# Editing a minibinder against an Fe2OG dioxygenase domain-containing protein

The target was an Fe2OG dioxygenase domain-containing protein from Thalassiosirophycidae.

Target sequence: MTNLEQDATQFIDAQPSGFHLVHNAVSNETWEVIQRWLSSNMLPSSANEPSNLMCVPIPWETGEQMQGRVIAQFGSCKYDYTVDDAVLCDQSTTIQIPSYIRETLLENEGGDDEEHYTQCIINVYEANNEIPWHLDHKNFGDKVLVYTFGEERPLLLRKPIPHNDDTFGSIGLQQPEEEYTFHISRVYPRHCSKYILQGSARNEWEHSVPSGSGKRVSITFRSWRGAK

Starting binder sequence: MTLKEIAEYIVENSDNEALQYNAKNILQYIKKHGEKKPSKKLAEFYIVYLEYILALGKDLPEEVREGVKEQIEELEEVLE

Predicted starting complex, target first:
Amino acid sequence: MTNLEQDATQFIDAQPSGFHLVHNAVSNETWEVIQRWLSSNMLPSSANEPSNLMCVPIPWETGEQMQGRVIAQFGSCKYDYTVDDAVLCDQSTTIQIPSYIRETLLENEGGDDEEHYTQCIINVYEANNEIPWHLDHKNFGDKVLVYTFGEERPLLLRKPIPHNDDTFGSIGLQQPEEEYTFHISRVYPRHCSKYILQGSARNEWEHSVPSGSGKRVSITFRSWRGAK
Amino acid sequence: MTLKEIAEYIVENSDNEALQYNAKNILQYIKKHGEKKPSKKLAEFYIVYLEYILALGKDLPEEVREGVKEQIEELEEVLE
């Protein structure tokens, strides 16, 4: 681990195919604009403004999958936590991706087309919040773009290793975690970085973000590949 | 006022972006799941949106605010 931390071009020995991380993808000036918007619309106000609640629901489920983090979703599709499914939104009730978010983060992407992404989800993590191991829902497209802000937390990625008894069959996520062996990658997206999950990294490697010591925000863009 | 009527009123009459967000979420769920008795999970989500509407919408008409409170009470019975 020490040698990996000293190598500016490598983060871990075995990065998943289709994973790409770009540091310093967002200027501090751009982040300050985004942060002001978040403070007005998503993040709790200061203690002196007790009536200013977050304008988005805090998803809470029994178990560890939703540990109190705050989310907001925009676009023509969303993840419906009441049935654990990704669904299209009716046109008459679609909440547009905020134009300045799309313009400031997607217009400056160089390689990404802002018209490709039809969905945006913002996650706000307090120190003790996390997101457990998961794959993004299959109905979202192959390419997932994520901007990260705040505390540098590890992004953990894992893929099951086939056992000899399974003869190259995949070990499903249905079995308890401690009964599998995994390839594990650790990357450390800094404040104002972006990363892309595509191909193997998107479809075969689960990811998680453990709890930390400070706030983290992610702004994620996805497209739709499910049924119409 | 029904849950749908409350949300529609807010979408049609408020220029507050946060109220709009919460009301549109309610309408999205109604469109998907109908107006029948919601599941416990859905009732919990509706309550969260309505509590935000009540906190953010201090200037909403009294009739609308009372409607929100009544809907919260009805939804809490689903959670019993």

All structures and changes in binding described here were predicted, and none was measured.

## Candidate 1: E17R

E17R sent computed binding sharply down. In the parent, the best design so far, E17 on the binder's helix 2 only grazed the target's W37 and N41. With arginine, the binder could not be placed reliably. The charge reversal may have mattered, but such faint contacts did not explain the loss.

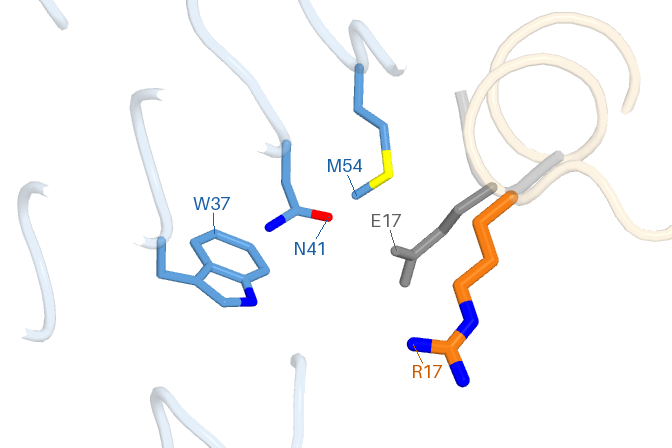
E17R near the target's W37, N41 and M54, with the old side chain gray, the new one orange and target residues blue. Here and below, any dashes link polar atoms that lie close in one sampled model; the text counts only contacts that most of the models share.

## Candidate 2: Y21A, L27Y, K32P

Together, Y21A, L27Y and K32P were computed to be strongly unfavorable, and the binding mode became uncertain. Y21 had nestled against the target's V56, A72, F74 and I95 and hydrogen-bonded to the Q73 backbone, a role alanine could hardly fill. Tyrosine also added bulk where L27 met the target's T93, and proline risked disrupting helix 2.

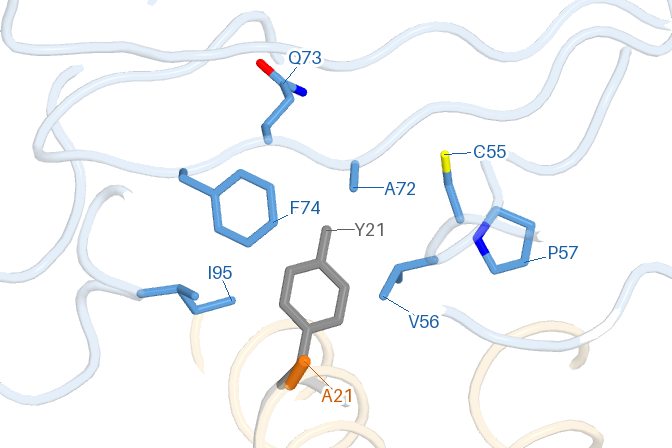
Y21A with the target's V56, A72, Q73, F74 and I95.

## Candidate 3: N22D, K41Y, E44D

N22D, K41Y and E44D were expected to hurt badly, and gave no dependable complex. On helix 3, K41 had leaned on the target's T82 and formed a salt bridge with D84, which tyrosine could not replace. E44 had only skimmed the target's W60 and N22 had no steady contact, so the lost charge was a plausible but unproven cause.

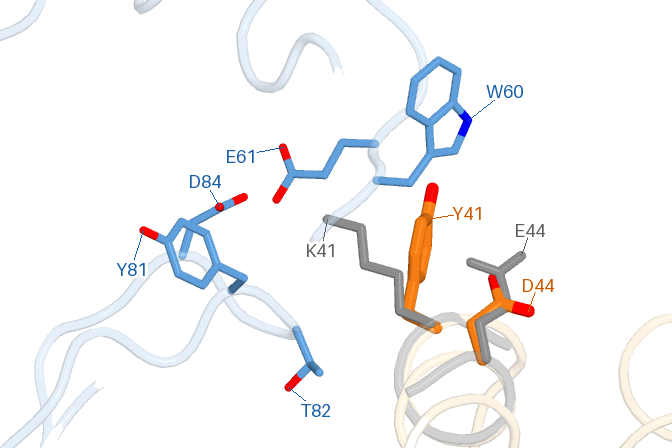
K41Y and E44D laid onto the parent's pose, near the target's W60, T82 and D84.

## Candidate 4: N25T, A55F

Computed binding went down with N25T and A55F. The phenylalanine reached the target's P50 and L53, where alanine had made no steady contact. On helix 2, threonine kept N25's faint touch on the target's I95 but lost that on K78. The added hydrophobic contact was evidently not enough to carry the pair.

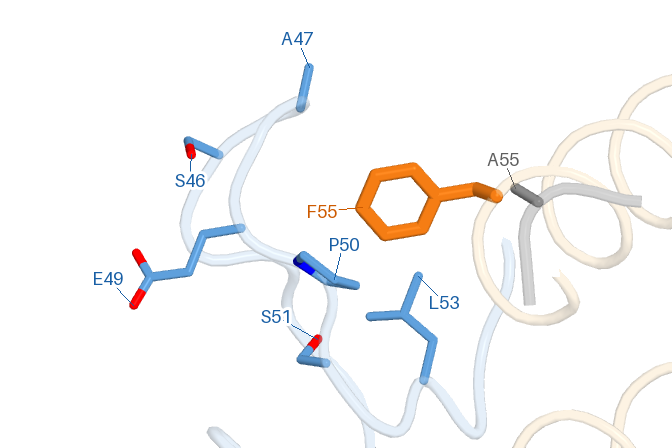
A55F beside the target's P50 and L53.

## Candidate 5: E17N

With E17N, computed binding went up, and this candidate became the parent. The neutral, shorter asparagine brushed the target's M54 instead of W37 and N41, while the binder's H33 gained contact with the target's V83. A small shift in seating seemed likelier than any strong interaction from N17.

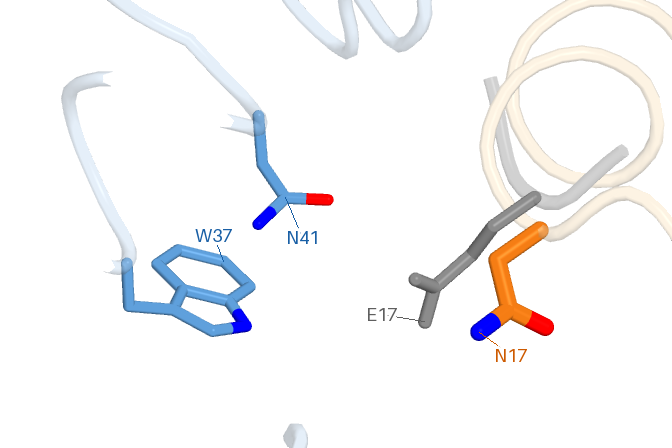
E17N with the target's W37 and N41.

## Candidate 6: N16S, Q28M, H33N

N16S, Q28M and H33N proved strongly unfavorable in the computation, leaving the binder without a clear position. Q28 had hydrogen-bonded to the target's K78 and the T93 backbone, and H33 to the target's D80 and T82. Methionine gave up the amide and asparagine the ring, disturbing both sites at once. N16, in a loop, had no lasting contact.

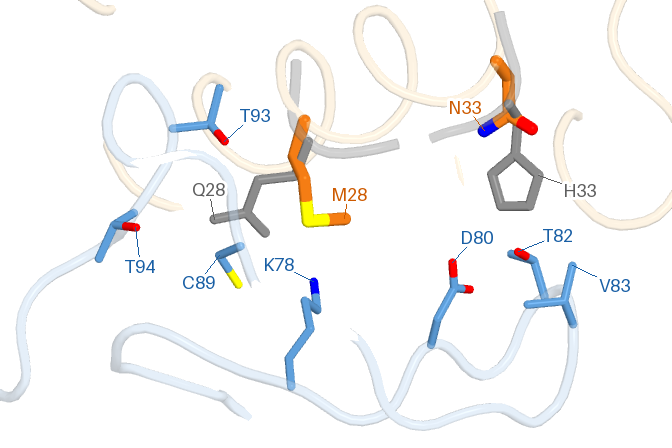
Q28M and H33N near the target's K78, D80, T82, V83 and T93.

## Candidate 7: Y21V, Q28Y, V48F

Computed binding fell steeply with Y21V, Q28Y and V48F, and no trustworthy complex emerged. Valine lacked the ring and hydroxyl Y21 had offered the target around Q73 and F74. Larger rings replaced Q28, beside the target's K78, and V48, against its V56. Losing Y21 was again suspect, though crowding could have contributed.

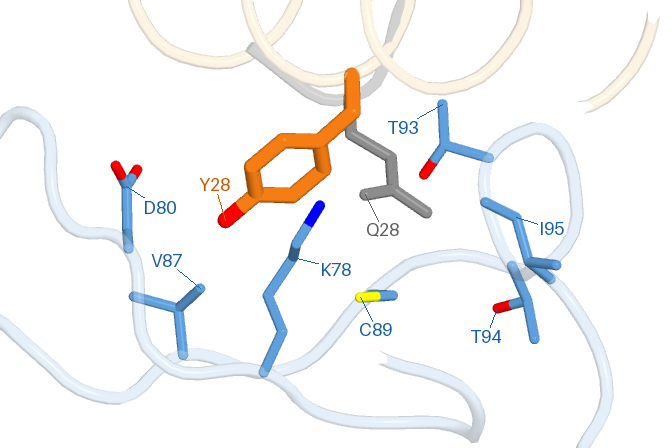
Q28Y among the target's K78, V87, C89 and T93.

## Candidate 8: V11I, Q28F, K32H

V11I, Q28F and K32H were computed to be favorable, and all were carried forward. F28 traded glutamine's hydrogen bonds for packing against the target's K78, V87, C89 and T93, whose nonpolar portions plausibly suited a ring. H32 kept lysine's contact with the target's V87, and I11, on helix 1, just reached S92.

New hydrogen bonds also joined the binder's K24, N25 and K31 to the target's T94 backbone, K78 and S92, respectively. Helix 2 appeared better seated, though no single edit could be credited.

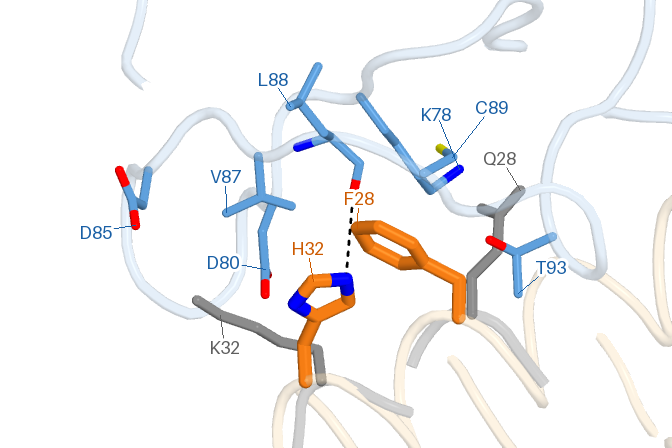
Q28F and K32H with the target's K78, D80, V87, C89 and T93.

## Candidate 9: L42F

On its own, L42F was expected to hurt considerably. Both leucine and phenylalanine at this helix 3 position rested on the target's T82. Elsewhere, the binder's F28 gained the target's D80 and the binder's Y29 lost K78. The larger ring may have nudged the helices, but these changes did not account for so large a drop.

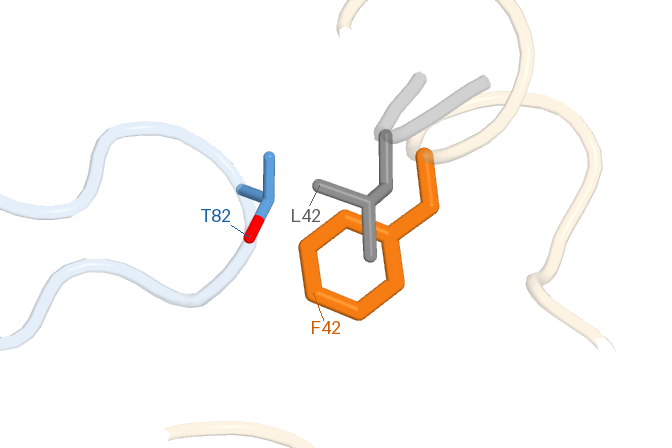
L42F beside the target's T82.

## Candidate 10: K24F, Y52M

K24F with Y52M lowered computed binding. F24 lay along the target's S92, T93 and I95 but could not make lysine's hydrogen bond to the T94 backbone. Methionine lost Y52's hold on the target's L53, and the binder's N22 lost its bond to that residue's backbone. Either edit could have been costly.

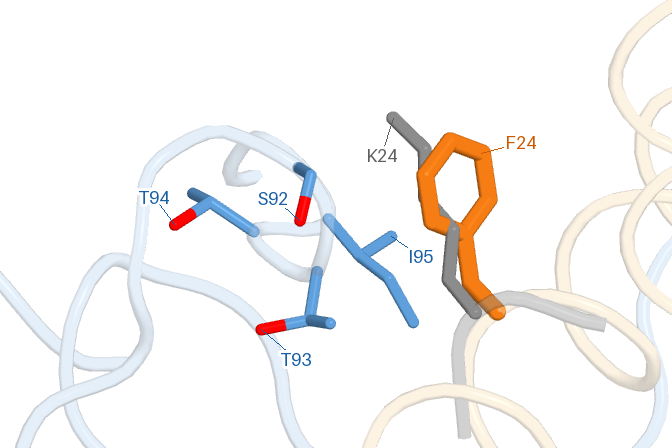
K24F along the target's S92 through I95.

## Candidate 11: K24L, K31Y, A55F

The combination of K24L, K31Y and A55F was computed to be unfavorable. Leucine kept the packing against the target's T93 and I95 but not the T94 bond. Y31 hydrogen-bonded to the target's D90, giving up lysine's salt bridge there and its bond to S92. F55 lost alanine's contact with the target's P50, and the binder's F28 slipped off T93.

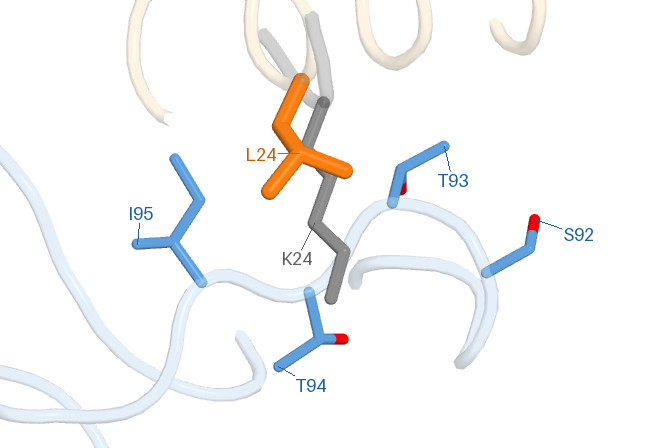
K24L along the target's S92 through I95.

## Candidate 12: E12K, N17E

E12K and N17E raised computed binding, making this the new parent. Position 12, on helix 1, had no steady target contact before or after, and the restored E17 grazed the target's M54 just as asparagine had. The contacts offered no explanation. Since the opposite edit, E17N, had been favorable earlier, the preference at 17 may have depended on the surrounding sequence, or K12 may have outweighed the reversal.

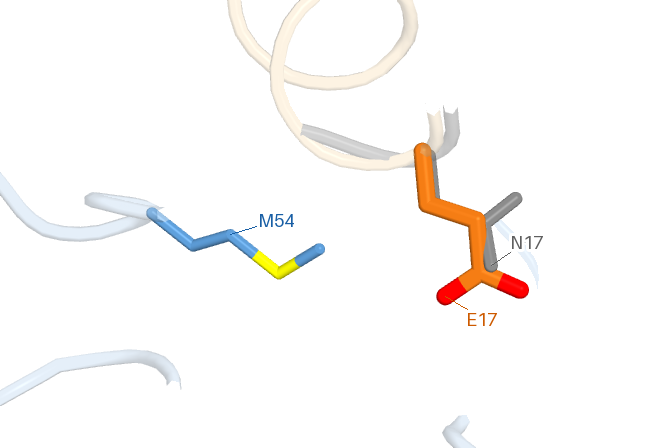
N17E near the target's M54.

## Candidate 13: L27Q

Computed binding dropped with L27Q. Leucine had sat against the target's T93, whereas glutamine made only glancing contact with S92 and T93. The binder's K24 also lost its bond to the target's T94 backbone. Leucine's nonpolar packing probably helped hold helix 2 against this loop.

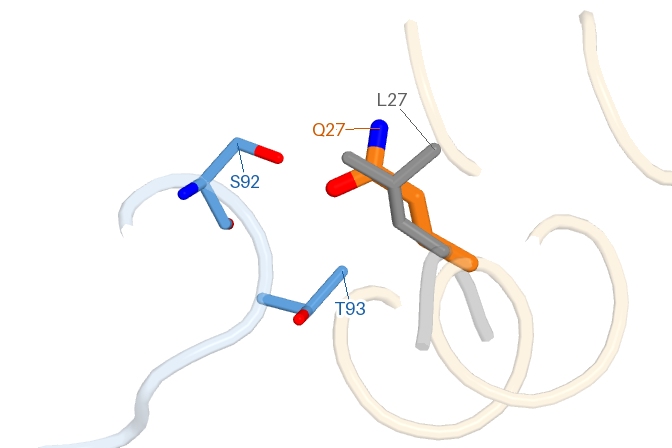
L27Q beside the target's S92 and T93.

## Candidate 14: F28Y, L56I

F28Y and L56I were expected to hurt substantially. Tyrosine met the same target residues as phenylalanine, K78, V87, C89 and T93, while position 56 on helix 3 moved from the target's N52 to L53. A poorly accommodated hydroxyl or isoleucine's branching in a helix could have been responsible, but the contacts settled neither.

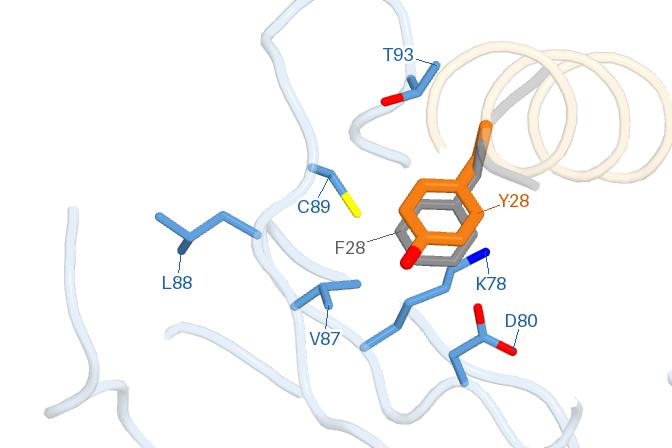
F28Y among the target's K78, V87, C89 and T93.

## Candidate 15: K24S

K24S alone produced a large fall in computed binding. Serine still touched the target's I95 but lost the hydrogen bond to the T94 backbone. Phenylalanine and leucine had lost it too, suggesting that this position needed both lysine's reach and its hydrogen-bond donor.

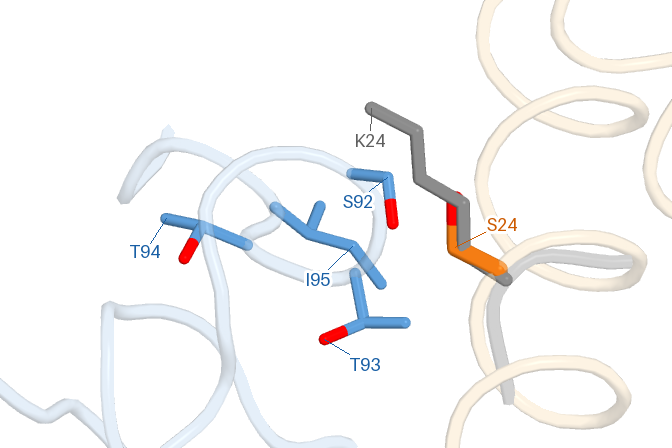
K24S near the target's T94 and I95.

## Candidate 16: Y49F

Y49F left computed binding essentially unchanged, and the parent was kept. Without the hydroxyl, this helix 3 residue lost steady contact with the target's V56, while the binder's H32 gained a hydrogen bond to the target's L88 backbone. Either the changes balanced or neither mattered much.

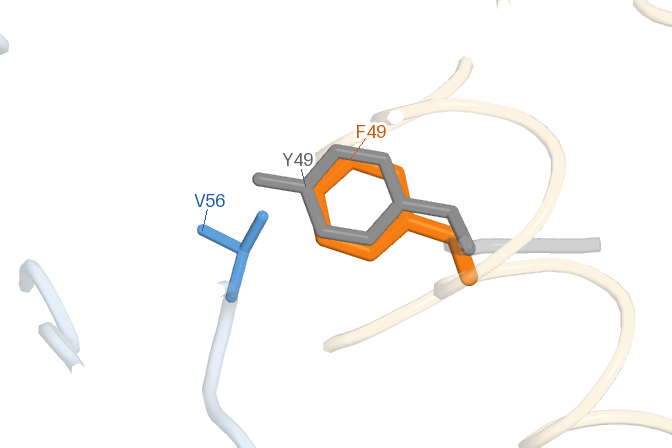
Y49F beside the target's V56.

## Candidate 17: I11N, Y29H

I11N and Y29H took computed binding down. Position 11 still only skimmed the target's S92. Y29 had rested against the target's D80, but the smaller histidine merely brushed D80 and T82, and the binder's L27 lost the target's T93. Looser seating of helix 2 was plausible, as was a cost from making position 11 polar.

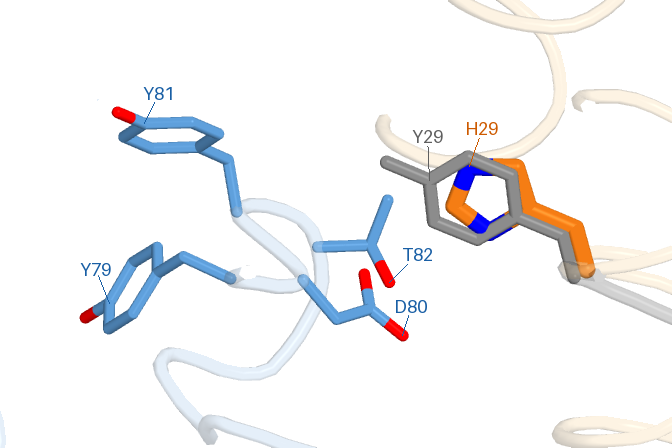
Y29H near the target's D80 and T82.

## The overall best design

Candidate 12 ranked best, with a confidently modelled interface and computed binding far above the start. It carried V11I, E12K, Q28F and K32H, with position 17 back at glutamate.

Final binder sequence: MTLKEIAEYIIKNSDNEALQYNAKNILFYIKHHGEKKPSKKLAEFYIVYLEYILALGKDLPEEVREGVKEQIEELEEVLE

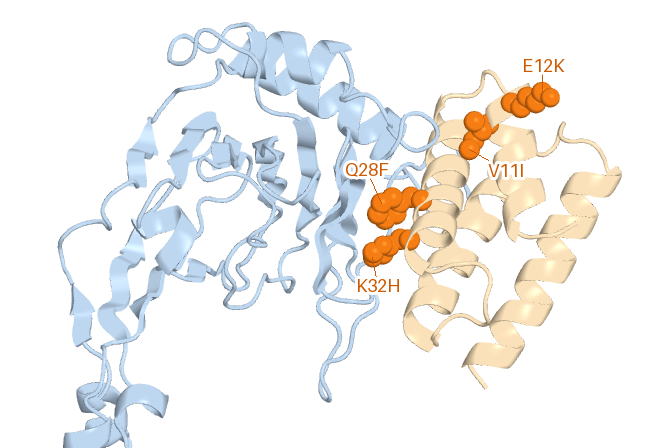
The final complex, with the target pale blue, the binder pale orange and side chains that differ from the start as orange spheres.

## What the predictions favored for this target

The predictions favored a helix 2 that combined packing with well-placed polar groups. The binder's Y21 covered the target's M54, A72, F74 and I95 and bonded to the Q73 backbone, while the binder's F28 occupied the patch formed by the target's K78, V87, C89 and T93. Both rings were judged only alongside other edits. Single edits gave firmer support for a long donor at binder position 24, reaching the target's T94 backbone, and a nonpolar leucine at 27, against its T93.

Around these, the best design paired the binder's K31 with the target's D90, N25 with the target's K78, and Y29, H32 and H33 with the target's D80. On helix 3, the binder's K41, L42 and F45 met the target's T82, and V48 and Y52 lay along the target's stretch from L53 to P57.

The clearest edits to avoid were E17R, K24S, L27Q and L42F. Combinations that shrank Y21, put tyrosine at 28 or put phenylalanine at 55 also lowered computed binding. Added bulk was no dependable gain, especially where it cost a hydrogen bond or salt bridge.